# Nanobody variants against a Bacillota Smr domain

The target is an Smr domain-containing protein from Bacillota, possibly represented here by just one domain. Its site combines a strand near the N-terminus, neighbouring loops and part of a helix.

Target sequence: MIEELDVHGLSVAEARSLIDKALKSLKKETCVLRIIHGYSHGDAIGKMVRSRYRKHPKIERVELSMNQGITDLIIRRIL

Starting nanobody (VHH): EVQLLESGGGLVQPGGSLRLSCAASGFTFSKHAMSWVRQAPGKGPEWVSAINVLSTRTDYADSVKGRFTISRDNSKNTLYLQMNSLRAEDTAVYYCAKPGPNGFRTPAYRGQGTLVTVSS

Predicted starting complex, target first:
Amino acid sequence: MIEELDVHGLSVAEARSLIDKALKSLKKETCVLRIIHGYSHGDAIGKMVRSRYRKHPKIERVELSMNQGITDLIIRRIL
Amino acid sequence: EVQLLESGGGLVQPGGSLRLSCAASGFTFSKHAMSWVRQAPGKGPEWVSAINVLSTRTDYADSVKGRFTISRDNSKNTLYLQMNSLRAEDTAVYYCAKPGPNGFRTPAYRGQGTLVTVSS
């Protein structure tokens, strides 16, 4: 399932902390952690998300959306 | 499905105060930014205020800044708008809104609204 996390209006540090916390507490059925970060006031959170989570142990891949305000973190299967 | 139910509207004299509430369901309220939008009779929608998920940033339209305060209680899935020093031009239907992905001020969903009338 898709879990959404809206980080609009957060600092980059706040967004990072919140996403890290969400990854540690993922529900077992979650396949995608969708990060809603916006674009209209710059792309600092989007850039952080794309760079920090590409290599995260729980992340299979980072998917870009046609909507630049959304970045999807595809969750690696748990065996 | 997303459901937003506004309450607390009514008739109030200029200079008065009201507190609006919005009960949210159908989504994880604590993981989404929230906003208030209003629509005066015969006019288009106007963004009023927004709050992030941590309550560390609140934004207001210039027309309400210093008089209105947005807040949230994630344990009750409830958004609030404290409106002080009300003026006739604040007369509108007020809507609780879940912002869209493009920006803090862009509503994606809104409730049915609660009417605020400021009249002497």

All structures and outcomes here are computed predictions, untested by experiment. Numbering is sequential along each chain, not by an antibody scheme. Every swap is in the binder, and each variant is built on and compared with the baseline, the best design so far.

## P to A at position 101

In CDR3, P101 rests against target N67 and I70, and its backbone hydrogen-bonds to H8. With alanine, the binder is predicted to be about as tight as the baseline, which keeps proline. A101 loses the N67 contact but adds a backbone bond to target G38, perhaps an even trade.

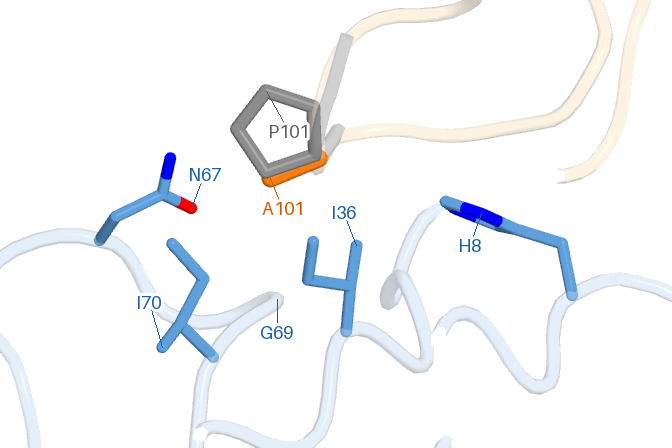
P (gray) to A (orange) at position 101, with target H8, N67 and I70 (blue). These views use one predicted model apiece and draw its polar contacts as dashes; the discussion ignores those that don't recur across predictions.

## L to K at position 54

L54 in CDR2 lies against target L10 and E14. Lysine here: a large predicted impairment, so leucine stays. The variant has no reliable pose, possibly because a charge suits the nonpolar surface of L10 poorly.

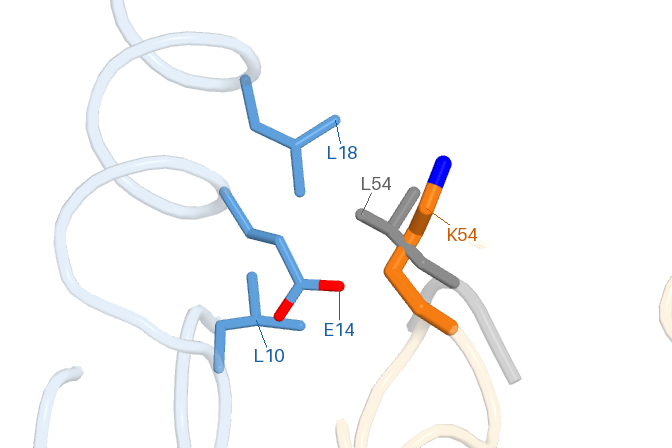
L to K at position 54, with target L10, E14 and L18.

## A to L at position 33, L to N at 54, P to R at 101

The backbone of A33 in CDR1 bonds to target D6, L54 touches target L10 and E14, and P101 meets target H8, N67 and I70. Should the binder carry all three swaps, its predicted affinity falls sharply. No dependable complex emerges to show which is responsible, and none is kept.

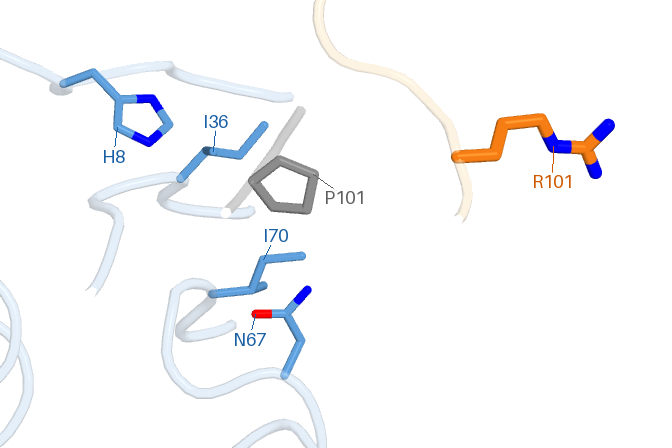
P to R at position 101, overlaid on the baseline pose near target H8, I36 and I70.

## N to E at position 52, R to K at 57, G to H at 100

In CDR2, N52 hydrogen-bonds to the target's G9 backbone and touches L10, while R57 leans on G9. G100 in CDR3 grazes target H8. Together, these swaps greatly weaken predicted affinity and are dropped. The pose is uncertain, and their effects cannot be separated.

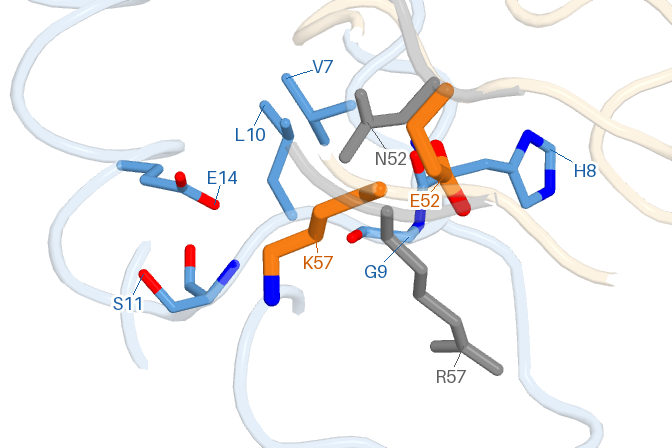
N to E at position 52 and R to K at 57, overlaid on the baseline pose near target G9 and L10.

## V to E at position 53

V53 in CDR2 sits against target D6 and L10. The glutamate variant falls far short of the baseline in modelled binding, so valine stays. No clear pose forms; repulsion from acidic D6 is a plausible cause.

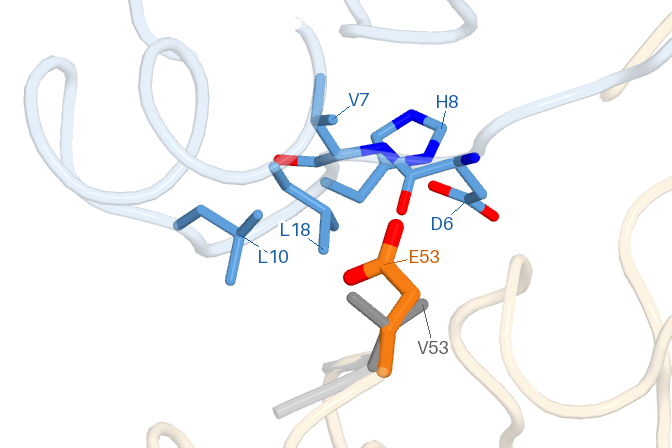
V to E at position 53, overlaid on the baseline pose near target D6 and L10.

## T to R at position 56

T56 in CDR2 touches and hydrogen-bonds to E14 on the target's helix. The complex with arginine is predicted to be much looser, and the baseline stands. Despite a charge complementary to E14, the variant finds no settled pose, perhaps because arginine is too long.

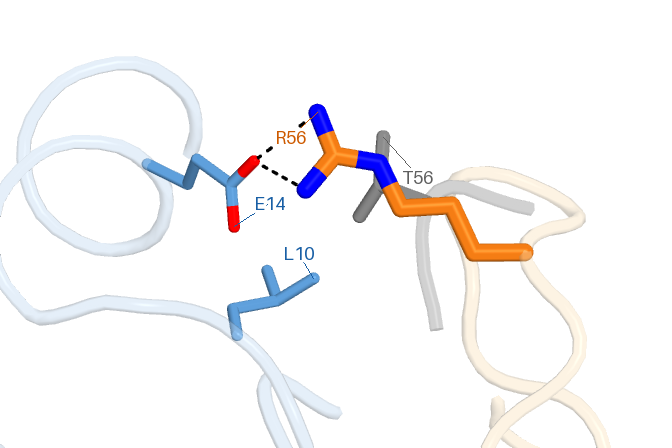
T to R at position 56, with target L10 and E14.

## G to R at position 100

G100 only brushes target H8. With arginine, the binder is expected to be far looser than the baseline, which is retained. Its placement is unreliable, suggesting that CDR3 cannot accommodate a large side chain here.

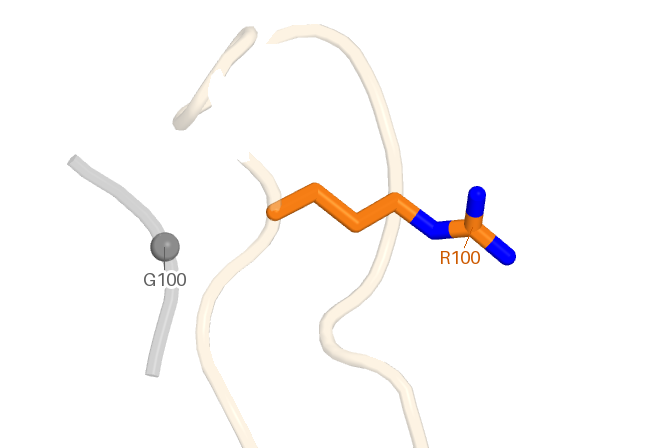
G to R at position 100, overlaid on the baseline pose.

## G to A at position 100

The same glycine, at the fringe of target H8, receives a methyl group. Alanine here: a predicted improvement, and the new baseline. A100 still hardly reaches H8, so its contacts do not explain the gain. It may steady the loop, being less flexible than glycine.

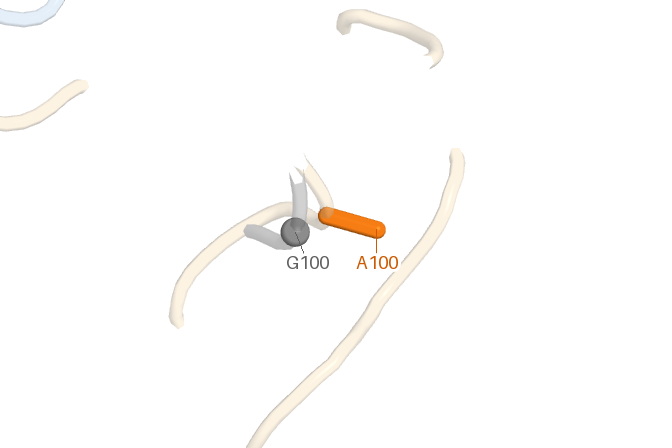
G to A at position 100.

## F to S at position 104

F104 in CDR3 covers target H8 and G9. Should the binder carry serine, its computed affinity drops steeply, so phenylalanine stays. No trustworthy pose remains, probably because serine cannot replace the ring's broad packing surface.

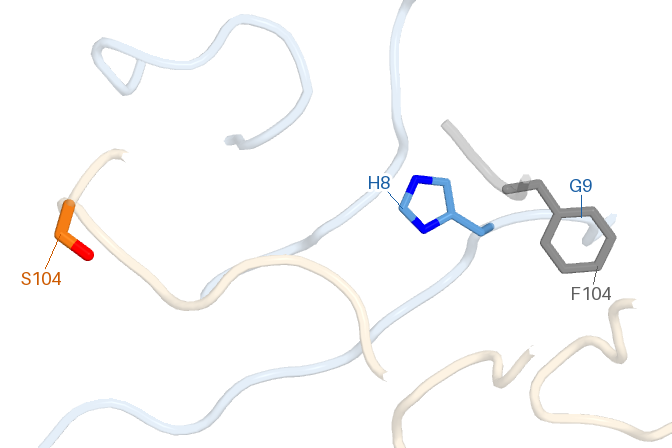
F to S at position 104, overlaid on the baseline pose near target H8 and G9.

## K to R at position 31, V to T at 53, N to G at 102

K31 in CDR1 forms a salt bridge with target E3, touches L5 and pairs backbones with D6. V53 meets target D6 and L10, and N102 in CDR3 pairs backbones with target Y39 and S40. The combination severely weakens predicted affinity and is discarded. With the pose unresolved, no single swap can be blamed.

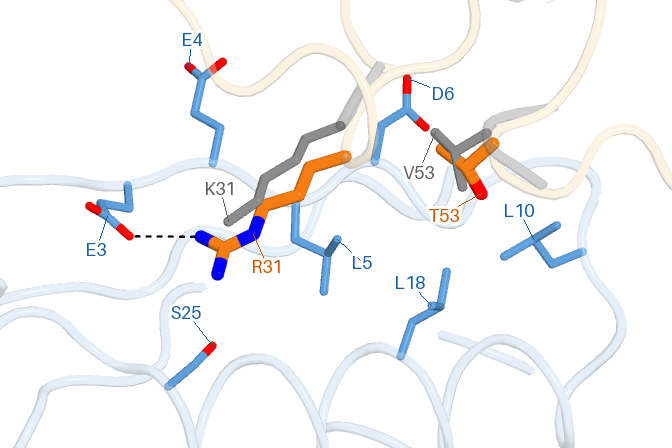
K to R at position 31 and V to T at 53, with target E3, L5, D6 and L10.

## T to Y at position 56

T56 offers a hydroxyl to target E14. The tyrosine variant greatly underperforms the baseline in predicted binding and is set aside. It lacks a reliable pose; the ring is probably too bulky to put its hydroxyl in the same place.

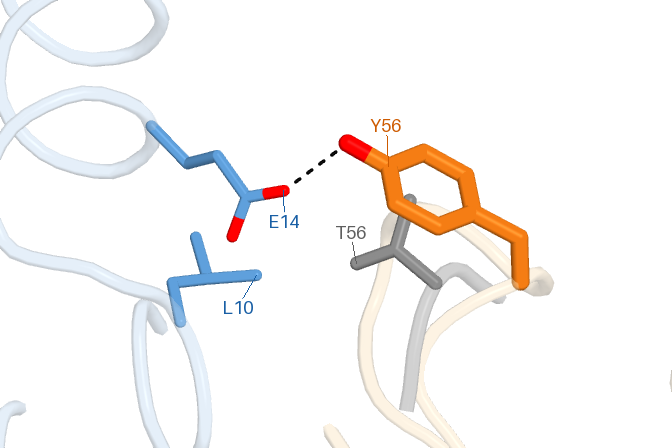
T to Y at position 56, with target L10 and E14.

## N to E at position 102

N102 lies against target Y39 and bonds through its backbone to Y39 and S40. The complex with glutamate is predicted to be tighter, making this the baseline. E102 keeps the same contacts, while binder V53 loses touch with target D6. These contacts leave the gain unexplained.

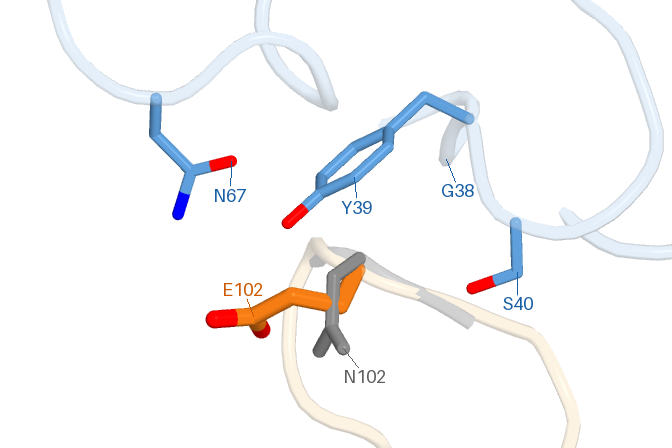
N to E at position 102, with target Y39, S40 and N67.

## T to K at position 56

T56 still holds target E14 by packing and a hydrogen bond. With lysine, the binder is modelled as far looser, so threonine stays. K56 scarcely reaches E14, and binder R57 leaves target G9 to form a salt bridge with E14. That bridge apparently cannot replace threonine's close fit.

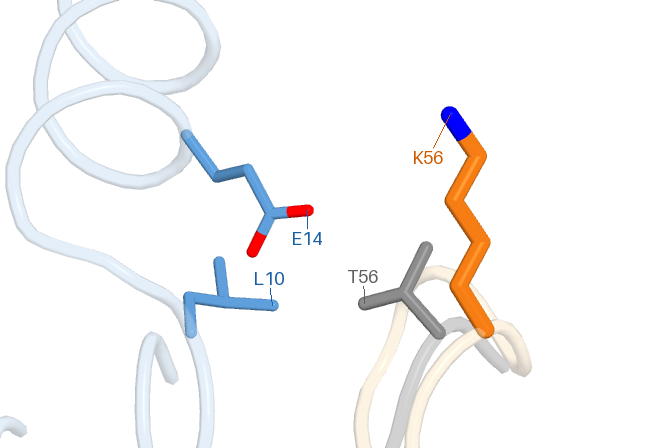
T to K at position 56, with target L10 and E14.

## P to Y at position 101

P101 now nestles among target I36, N67, G69 and I70, with backbone bonds to H8 and G38. Tyrosine here: a predicted impairment, not carried forward. Y101 gains a hydrogen bond to target E4 and contact with R34, but loses G69 and the G38 bond. Its bulk may unseat the loop.

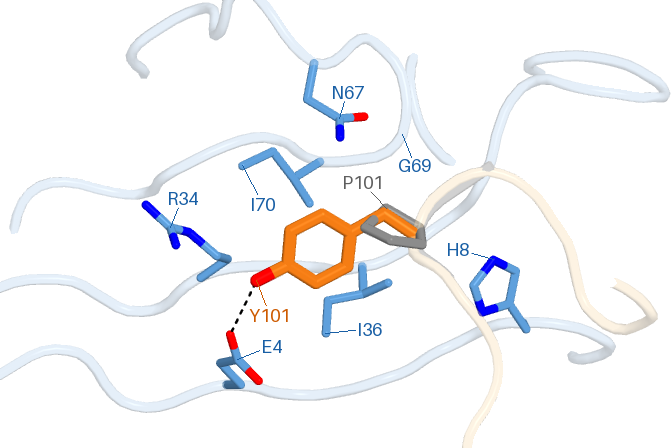
P to Y at position 101, with target E4, R34, I36 and I70.

## A to G at position 33

A33 bonds to target D6 through its backbone. Should the binder carry glycine, its expected affinity falls, so alanine stays. The bond survives, leaving no explanation in the contacts, though glycine may loosen CDR1.

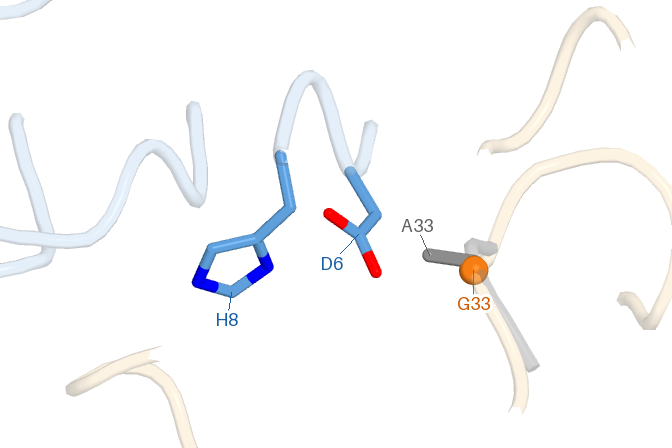
A to G at position 33, with target D6 and H8.

## K to R at position 31, P to V at 99, F to W at 104

In this baseline, K31 meets target L5 and D6 but lacks the E3 salt bridge. In CDR3, P99 skims target D6 and H8, and F104 covers target H8 and G9. The swaps together improve predicted affinity, and all enter the baseline.

R31 restores the bridge, V99 presses against H8, and W104 keeps the ring contacts. Binder H32 gains a hydrogen bond to target E4, while P101 loses target N67. Better charge pairing and fuller packing may both contribute, but no swap is tested alone.

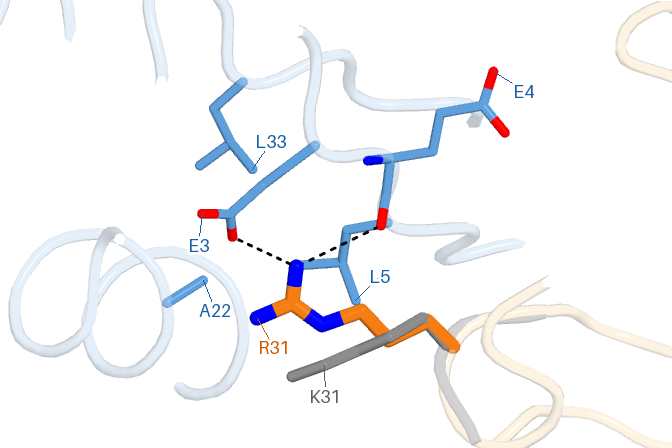
K to R at position 31, with target E3, E4 and L5.

## T to S at position 56, A to G at 100, E to N at 102

T56 holds target E14, while the backbones of A100 and E102 bond to target H8 and to Y39 and S40, respectively. This variant underperforms the baseline in predicted binding and is dropped. S56 keeps its hydrogen bond without the packing, G100 keeps its bond, and N102 trades the backbone pairing for a bond to target N67. Binder H32 loses its bond to target E4, and P101 its hold on target H8 and I36, suggesting a widespread loosening.

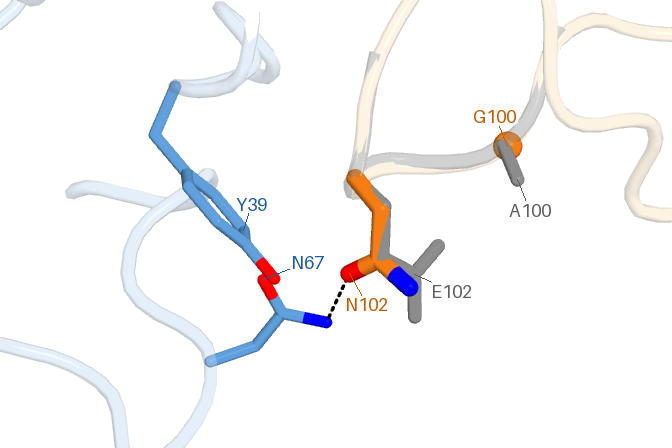
E to N at position 102 and A to G at 100, with target Y39 and N67.

## L to F at position 54

L54 rests on target L10 and E14. The complex with phenylalanine is predicted to be looser, so leucine stays. F54 keeps both contacts and adds target L18, which does not explain the loss; the rigid ring may fit less comfortably.

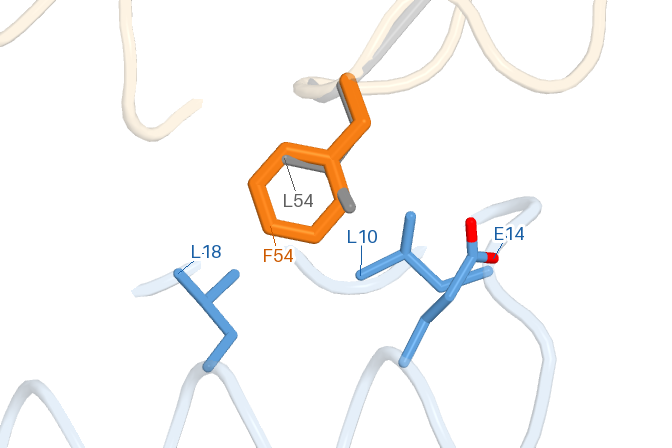
L to F at position 54, with target L10, E14 and L18.

## H to V at position 32, V to Q at 99, R to L at 105

H32 in CDR1 bonds to target E4 and touches D6, and V99 meets target H8. R105 in CDR3 has no consistent target partner. With these swaps, the binder is predicted to be far looser, and the baseline stands. No convincing pose results. Disruption around E4 and H8 is plausible, but the causes cannot be separated.

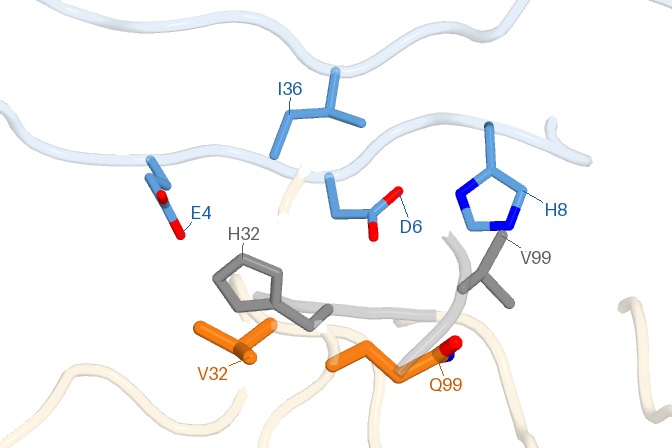
H to V at position 32 and V to Q at 99, with target E4, D6 and H8.

## The resulting design

The best design carries R31, V99, A100, E102 and W104. It is predicted to bind far better than the start, with a confidently modelled interface.

Final sequence: EVQLLESGGGLVQPGGSLRLSCAASGFTFSRHAMSWVRQAPGKGPEWVSAINVLSTRTDYADSVKGRFTISRDNSKNTLYLQMNSLRAEDTAVYYCAKVAPEGWRTPAYRGQGTLVTVSS

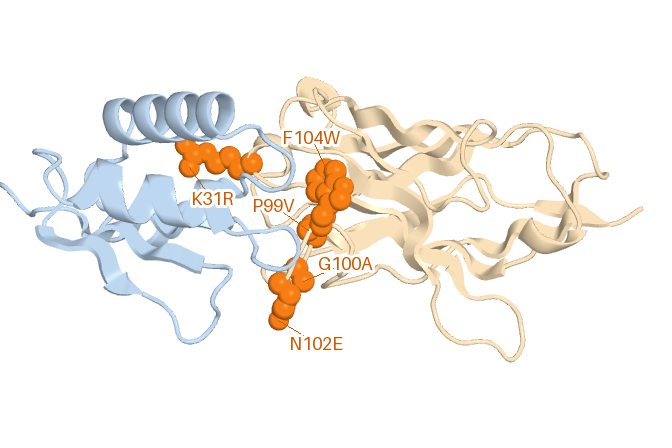
The final complex, with the target pale blue, the binder pale orange and side chains that differ from the start as orange spheres.

## What this target wants from a binder

Along the target's acidic strand, the predictions favor CDR1 with R31 pairing with target E3, H32 bonding to target E4, and alanine over glycine at 33. Support for the first two comes from contacts and combined swaps.

Around target G9, L10 and E14, they favor keeping binder N52 and R57, with aliphatic side chains at 53 and 54 and threonine's short, hydrogen-bonding side chain at 56.

In CDR3, they favor surrounding target H8 with valine at 99, alanine at 100, proline or alanine at 101 and an aromatic ring at 104. Glutamate is preferred at 102, where the backbone pairs with target Y39 and S40.

The predictions disfavor glutamate at 53, lysine or phenylalanine at 54, long or bulky side chains at 56, 100 and 101, and serine at 104. An opposite charge or an extra contact appears to be no substitute for a close fit.